Helical minibinders against a DUF4939 domain-containing protein

The starting design is an 87-residue minibinder with three helices. It lays its first helix along a helical face of the target, a DUF4939 domain-containing protein from Pleosporales, and its second helix adds further contacts. None of the binders described here has been made or assayed, and all structures and binding effects are predictions.

The target sequence, which may be one domain of the protein: MSDTPMNTPNETSSSRTKVARPDLFHGDRHKLEDWILQFDLFFRFEDEKVDPTNRGLLMASYMRGTAATWIKPYLNKYMDDNDDDDDVKRMFEDHPTFKDKLRQQL

The starting binder: DELDILILIFKKLFKRLSVRVDPREREDIRERFMELMKEGDVDESDERAQDFLEEITQFISDSNREERRRERRERRRRRERERERED

This is the structural model for those sequences.
């Protein structure tokens, strides 16, 4: 069985193989939905490695250029321990909210 | 500038992990930071990046030591409970 190269391991193992890492996002609006899809697929196949409440921060770490400039004030508010803005907290910790914000603002 | 943003994000991610004791998540987040520096052409010799990597490494090391100490305490307590039941 282990020496059957034409027979792959069970489909669960294959379906759990790494998905390509999502692209960096530079703020190009017509690429936004494809970029969101890349992350939705990434989270589906790598979900054991990312706490769902951290998905927004992880996506933000792939932002560059105009996208990074846009999200930076939200990041600064979120990082400020003395600023407990519920809307900013929800933006980063509730993944559907994060994606809606991207669609509205980018 | 983009290095500052990466450091800011990963500081928050590590702060959120400080209340959890899952070393796989800590190690995975460190690896992601290093990959994103590489992909973003961030200068790895930058003093800010080096300082932050050292902080991450120390934090992970301290967290792993605490987890091992907790596991040793739990094994000790379990043995003590079993001994109390012996005649």
């Amino acid at each position: 069985m282990s020496d059957t190269p034409m027979n792959t391991p069970n489909e669960t193992s294959s379906s759990r193989t790494k998905v390509a890492r999502p692209d960096l996002f530079h703020g190009d609006r017509h690429k936004l939905e494809d970029w969101i899809l890349q992350f939705d697929l990434f989270f589906r196949f790598e979900d054991e490695k990312v706490d769902p409440t951290n998905r927004g921060l992880l996506m933000a770490s792939y932002m560059r250029g105009t996208a990074a400039t846009w999200i930076k004030p939200y990041l600064n508010k979120y990082m400020d321990d003395n600023d407990d803005d519920d809307d900013v907290k929800r933006m980063f910790e509730d993944h559907p909210t994060f994606k809606d914000k991207l669609r509205q603002q980018l | 500038d983009e290095l500052d943003i990466l450091i800011l994000i990963f500081k928050k991610l590590f702060k959120r992990l400080s209340v959890r004791v899952d070393p796989r998540e800590r190690e995975d987040i460190r690896e992601r930071f290093m990959e994103l520096m590489k992909e973003g052409d961030v200068d790895e010799s930058d003093e800010r990046a080096q300082d932050f990597l050292e902080e991450i490494t120390q934090f992970i090391s301290d967290s792993n030591r605490e987890e091992r100490r907790r596991e040793r305490r739990e094994r000790r307590r379990r043995r003590e409970r079993e001994r109390e039941r012996e005649d």

On the binder's first helix, Ile5, Leu8, Ile9, Lys12 and Leu13 cover a largely nonpolar target patch that includes Leu57, Ala60, Ala68, Leu75, Tyr78 and Met79. Salt bridges flank it: binder Asp1 and Glu2 pair with target Lys72 and Arg64, and binder Lys15 and Arg16 with target Asp81 and Glu93. From the second helix, binder Leu36 rests against target Ser61 and Tyr62. All mutations are in the binder, and each mutant is built from and compared with the incumbent, the best design so far.

The mutant I9Y/L36R is expected to be a far weaker binder than the starting design, and the model cannot place it reliably. Binder Ile9 normally fits among target Leu57, Ala60, Ser61 and Leu75, where a tyrosine ring may be too large. An arginine replacing Leu36 would also bring positive charge near target Arg64. Either could be responsible, and neither is kept.

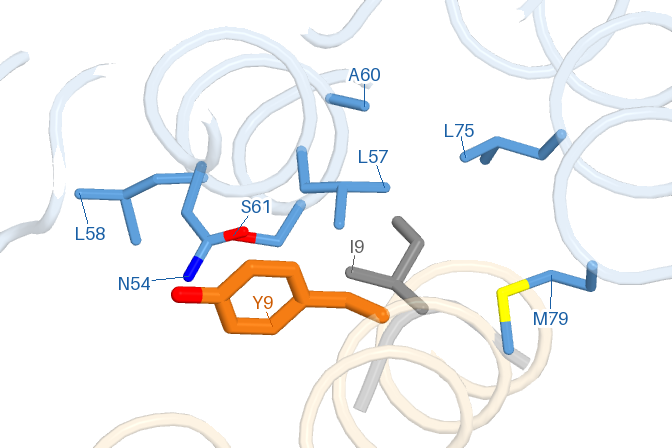
I9Y amid target Leu57, Ala60, Ser61 and Leu75, with the old side chain in gray, the new one in orange and target residues in blue. The close-ups each come from a single predicted structure, whose polar contacts are dashed; the description keeps to bonds found in a majority of the models.

With R16K/E54L, predicted affinity is far higher, and this mutant becomes the incumbent. Binder Lys16 keeps a hydrogen bond to target Asn54 but gives up the arginine's links to target Thr53, Tyr78 and Glu93. On the third helix, where Glu54 had no lasting partner, Leu54 meets target Phe42 and Leu58. The binder shifts, loosening its second helix and pairing its Asp4 with target Lys72. Burial of the new leucine is a plausible source of the gain, although the two mutations are not tested apart.

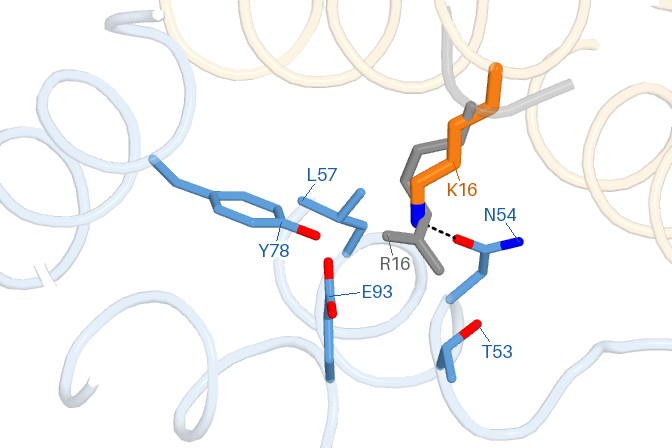
R16K beside target Thr53, Asn54, Tyr78 and Glu93.

K12Y/K15H/E47Y/Q50Y is far inferior by the score and is dropped. The tyrosines at binder positions 47 and 50 gain contact around target Arg21, Tyr62 and Arg64. On the first helix, however, Tyr12 reaches only target Met79, where lysine also lay along Leu57 and Tyr78, and His15 loses the salt bridge to target Asp81. The added aromatic contacts apparently do not repay these losses.

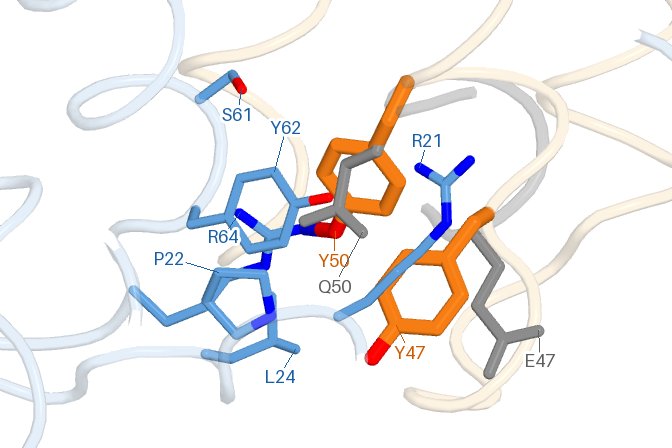
Q50Y and E47Y near target Arg21, Ser61, Tyr62 and Arg64.

The single mutation S61A is predicted to be helpful and is carried forward. Binder Ser61 only skims the target loop from Glu48 to Asp51, whereas alanine settles against target Lys49. Nearby, binder Gln58 trades a hydrogen bond with target Glu46 for a backbone-to-backbone bond with Lys49, and binder Arg65 gains a salt bridge to target Glu48. Alanine favors helices and has no hydroxyl to desolvate, which may let the third helix sit more snugly on this loop.

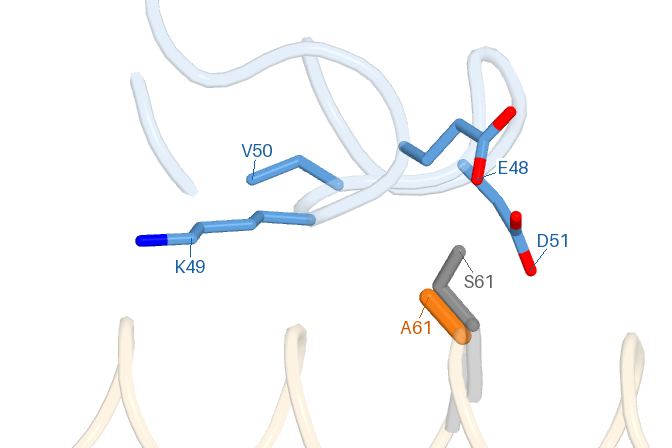
S61A next to target Glu48, Lys49, Val50 and Asp51.

By the model, E2Q/K16Y/Q50W/N64Y is much less likely to bind, and no dependable arrangement emerges for it. Each replaced residue makes a hydrogen bond in the incumbent: Glu2 and Gln50 to the backbone of target Gly65 and Ser61, and Lys16 and Asn64 to target Asn54 and Asp51. Three large rings at such polar sites may be more than the interface can accommodate. The incumbent stays.

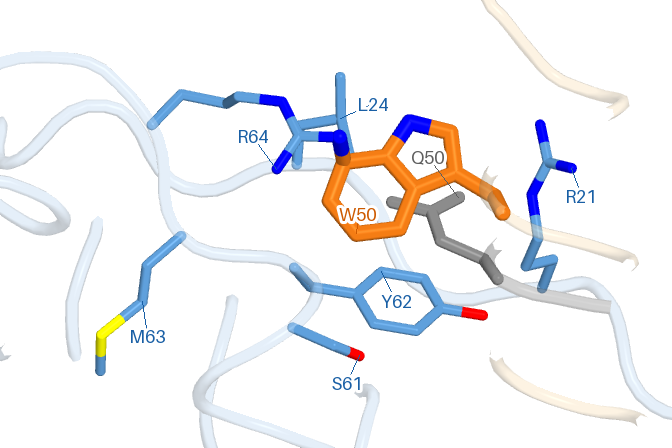
Q50W with target Arg21, Leu24, Ser61, Tyr62 and Arg64.

Predicted affinity is far lower for L13I/E47A/N64F/R65M, which is discarded. Binder Ile13 draws back from target Asn54 and Leu57, and Ala47 hardly reaches target Arg21. Binder Phe64 and Met65 forfeit the hydrogen bond to target Asp51 and the salt bridge to target Glu48. These acidic loop residues probably prefer polar partners, though the loss cannot be assigned to one mutation.

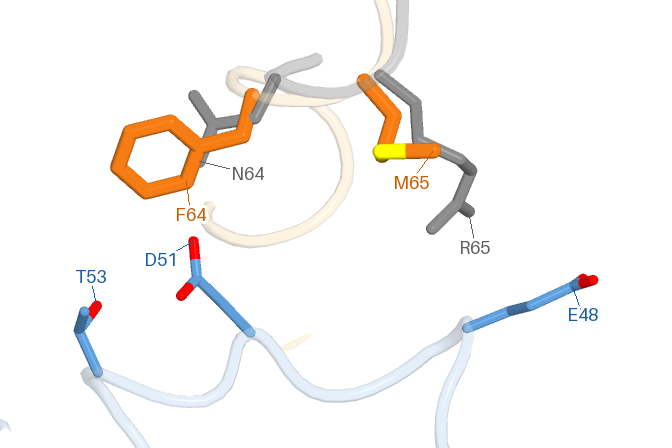
N64F and R65M near target Glu48, Asp51 and Thr53.

T57Q/I60K is predicted to be very harmful and is not kept. Binder Thr57 lies against target Val50, and Ile60 grazes target Asp51 and Asn54, but neither longer, polar replacement finds a lasting contact. The binder shifts, returning its Leu36 to target Ser61 and Tyr62 and separating its Asp4 from target Lys72. Modest third-helix contacts thus appear to help set the position of the whole binder.

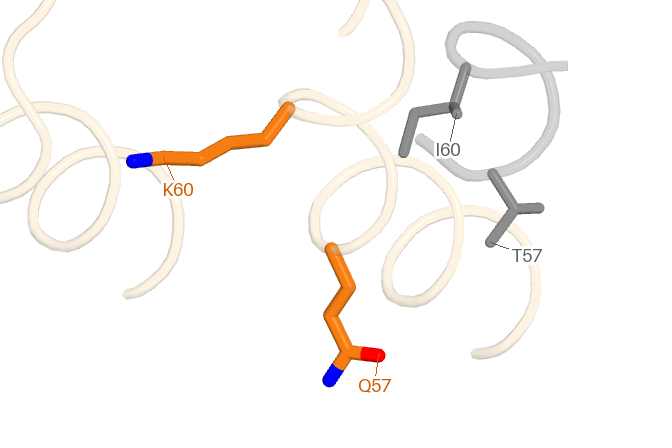
T57Q and I60K, with the old binder laid onto the new pose and no target residue near enough to be drawn.

The mutant E2T/L53A/L54T is expected to be a much weaker binder, so the incumbent stands. Binder Thr2 still touches target Arg64 but misses the backbone of target Gly65. Ala53 loses a marginal contact, and Thr54 gives up the leucine's hold on target Phe42 and Leu58, while the binder again moves. The result is consistent with a need for a hydrophobic residue at position 54, without isolating it.

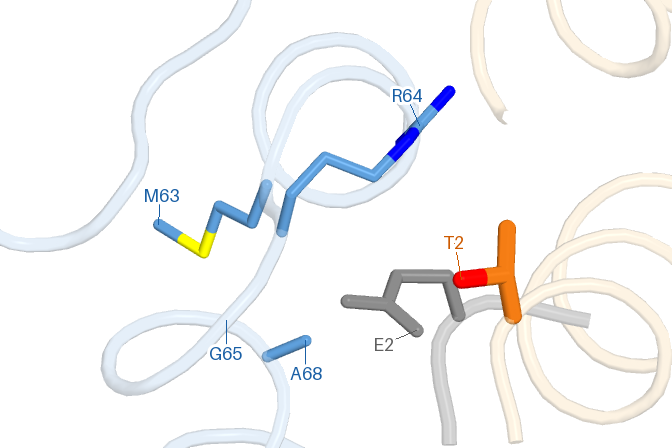
E2T beside target Met63, Arg64, Gly65 and Ala68.

By the score, K12M/Q50T is far inferior and is set aside. Binder Met12 covers target Leu57, Tyr78 and Met79 as lysine does, but cannot donate its hydrogen bond to the Tyr78 backbone. In this mutant Thr50 lacks the glutamine's contacts with target Ser61 and Tyr62, and the binder shifts, breaking the bridge from its Asp4 to target Lys72. The local changes do not readily explain so large a drop.

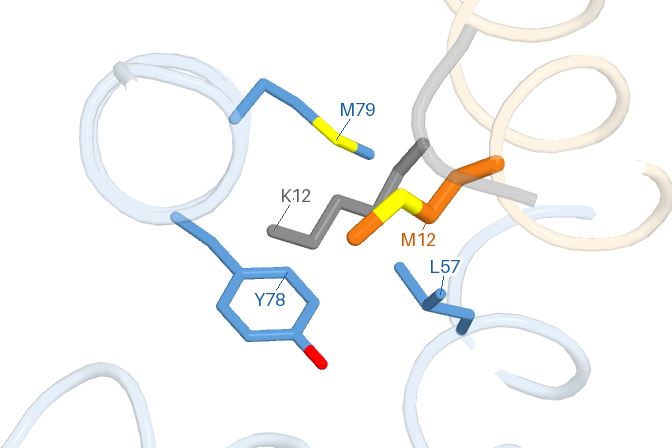
K12M against target Leu57, Tyr78 and Met79.

D1Y/Q50L/I60V has lower predicted affinity and is not adopted. Binder Tyr1 abandons the aspartate's hydrogen bond to target Thr69 and salt bridge to target Lys72, and neighboring Ile5 and Leu8 lose some of their packing. Binder Leu50 touches target Ser61 and Tyr62 without the former hydrogen bond, while Val60 remains peripheral. The terminal acid may help hold down the start of the first helix.

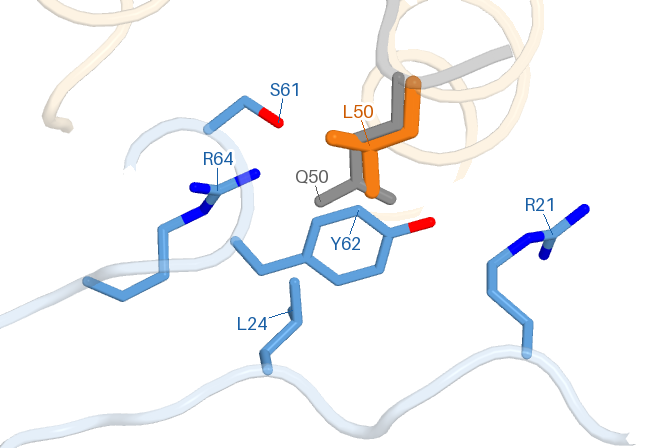
Q50L near target Arg21, Ser61, Tyr62 and Arg64.

K12D/D46Y/L54V/Q58R is predicted to be harmless but brings no clear gain, so the incumbent remains. Despite its reversed charge, binder Asp12 still lies against target Leu57, Tyr78 and Met79, suggesting that a positive charge is not essential there. Binder Tyr46 loses a salt bridge to target Arg64, which gains a hydrogen bond from binder Gln50. Val54 retains target Leu58 but not Phe42, and Arg58 preserves the glutamine's contacts with target Lys49.

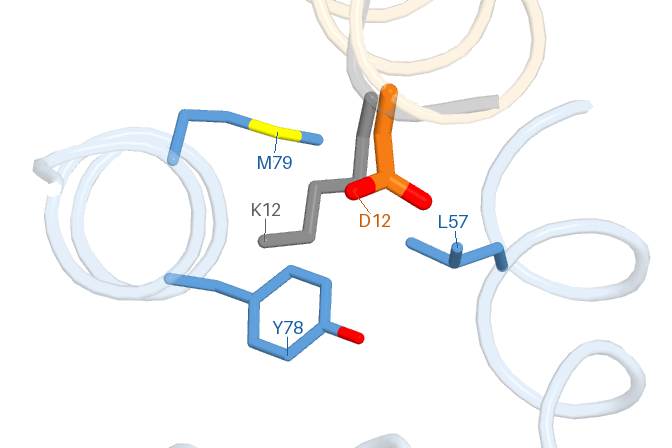
K12D against target Leu57, Tyr78 and Met79.

I5V/Q50T/Q58H is more likely to bind, by the model, and becomes the incumbent. Binder Val5 stays among target Ala68, Lys72 and Leu75, exchanging target Met63 for Ile71, and binder Asp1 nestles against target Thr69 and Lys72. Thr50 now touches target Tyr62 and hydrogen-bonds to target Arg21, while His58 rests on target Lys49 without the backbone bond. Q50T also appears in the much poorer K12M/Q50T, so its contacts evidently depend on the accompanying mutations.

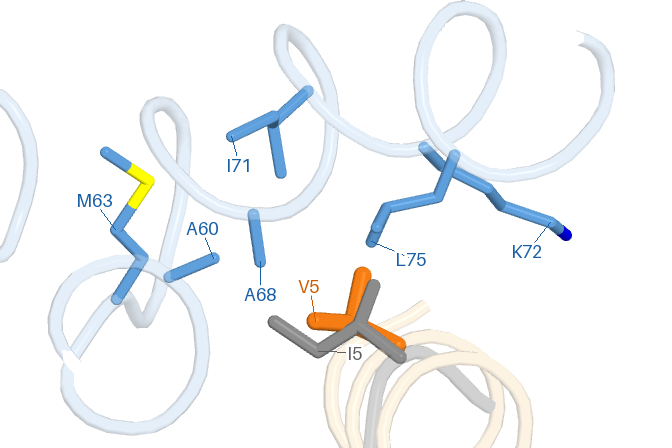
I5V among target Met63, Ala68, Ile71, Lys72 and Leu75.

The mutant K12I/E35R/D46I/D62R is expected to be a stronger binder, and all four mutations are kept. Binder Ile12 offers a wholly nonpolar side chain to target Leu57, Tyr78 and Met79, and Ile46 lies along target Arg64, which the aspartate by now only brushes. Neither new arginine has a lasting target partner. Elsewhere, binder Thr50 hydrogen-bonds to target Arg64, and binder Leu54 and Ala61 extend to target Arg21 and Val50. Better nonpolar packing is a reasonable explanation, but the credit belongs to the set.

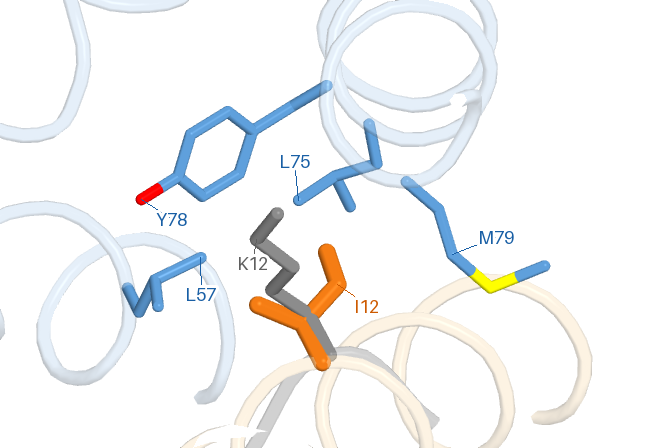
K12I with target Leu57, Leu75, Tyr78 and Met79.

Predicted affinity is essentially unchanged by E2L/D4Y/E55M/R62W, which is not carried forward. Binder Leu2 loses the bond to target Gly65, and Tyr4 exchanges the salt bridge with target Lys72 for a hydrogen bond to target Asn76. Near the target's N-terminus, binder Met55 finds Met6 and binder Trp62 grazes Thr4. Binder Val5, meanwhile, loses much of its packing, so gains and losses may cancel.

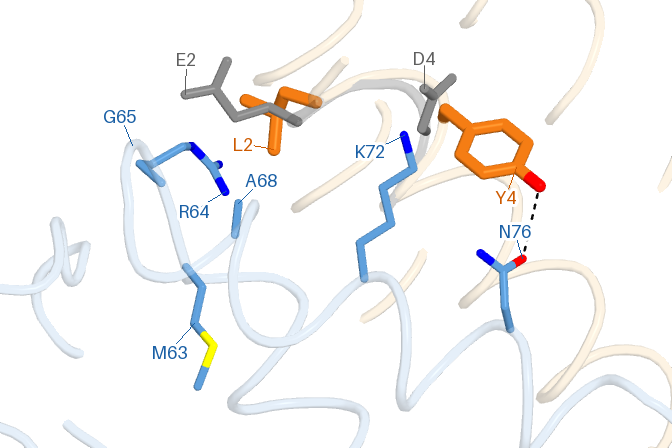
E2L and D4Y near target Arg64, Gly65, Lys72 and Asn76.

L13R alone is predicted to be harmful and is rejected. The arginine makes more contact than the leucine, lying on target Leu57 and hydrogen-bonding to target Asn54. Yet binder Lys16 loses its own bond to Asn54, and binder Ala61 parts from target Val50. The arginine probably competes with a like-charged neighbor one helical turn away, illustrating how a new contact can cost an existing one.

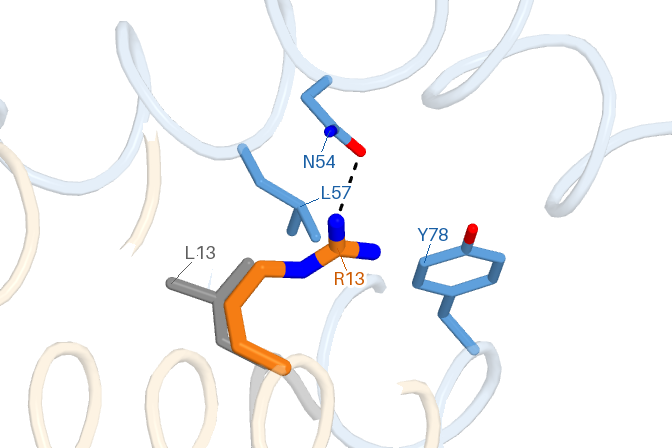
L13R beside target Asn54, Leu57 and Tyr78.

E2Q/I46P/T50R/I60V is inferior by the score, leaving the incumbent in place. Binder Gln2 lacks the bond to target Gly65, and Pro46 leaves target Arg64. Binder Arg50 touches target Ser61 and Tyr62 but loses the threonine's hydrogen bond to Arg64, whose charge may repel it. Val60 changes little, so the weakened contacts around target Arg64 are the likelier cause.

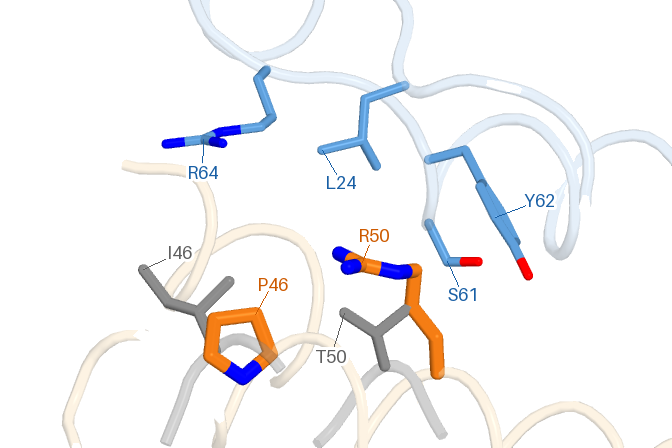
T50R and I46P with target Leu24, Ser61, Tyr62 and Arg64.

The charge reversals E25K/D28K/R83E/R85E leave the binder about as likely to bind, by the model, and are not retained. None of these binder positions holds a contact with the target before or after, which presumably accounts for their tolerance.

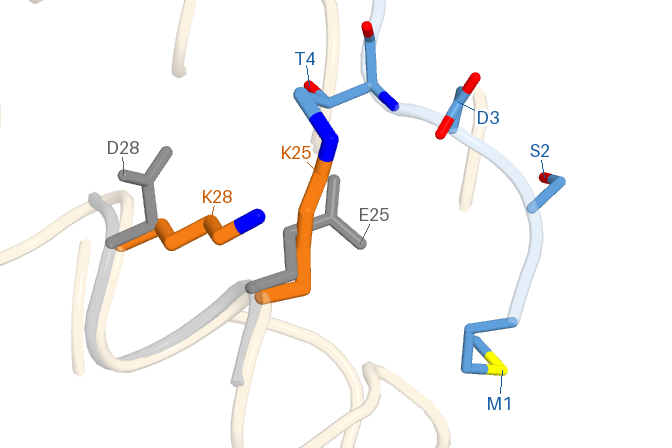
E25K and D28K with target Met1, Ser2, Asp3 and Thr4.

E2K/V5E/K15A/A61E is expected to be a far weaker binder, has no trustworthy placement on the target, and is discarded. In the incumbent's arrangement, binder Lys2 would face target Arg64, and Ala15 could not bridge to target Asp81. Glutamates would replace the compact Val5, beside target Ile71 and Leu75, and Ala61, beside target Lys49 and Val50. Charge repulsion and the cost of burying acids are both plausible causes.

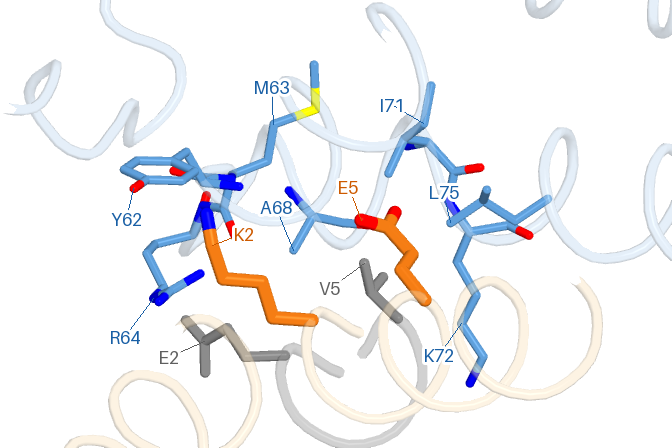
V5E and E2K, with the mutant laid onto the earlier design's pose, near target Arg64, Ala68, Ile71, Lys72 and Leu75.

The best design overall is the incumbent established by K12I/E35R/D46I/D62R. Relative to the start it carries I5V/K12I/R16K/E35R/D46I/Q50T/E54L/Q58H/S61A/D62R, its predicted affinity is far higher, and its interface is modelled with confidence.

The final binder: DELDVLILIFKILFKKLSVRVDPREREDIRERFMRLMKEGDVDESIERATDFLLEITHFIARSNREERRRERRERRRRRERERERED

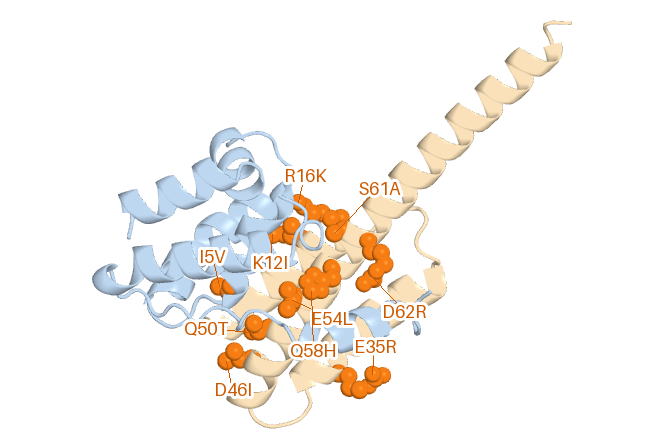
The final complex, with the target in pale blue, the binder in pale orange and side chains that differ from the start as orange spheres.

The predictions favor a binder that engages this target with its first and third helices. On the first, aliphatic side chains at positions 5, 8, 9 and 12 cover the target patch around Leu57, Ile71, Leu75 and Met79, although position 12 tolerates other chemistry in some settings. Polar residues border them: acids at binder positions 1 and 4 for target Lys72, glutamate at 2 for the backbone of target Gly65, and lysines at 15 and 16 for target Asp81 and Asn54.

On the third helix, the predictions favor a hydrophobic residue at position 54 against target Leu58, with leucine also reaching target Phe42, and isoleucine at 46 and threonine at 50 around target Arg64 and Tyr62. Compact binder residues at 57 and 61 suit target Lys49 and Val50, with Ala61 the only gain traced to a single mutation, and polar residues at 64 and 65 serve target Asp51 and Glu48. The predictions disfavor arginine at binder position 13. On the weaker evidence of combined mutations, they also disfavor a large ring at 9, acids at 5 and 61, long polar side chains at 57 and 60, and nonpolar replacements at 64 and 65.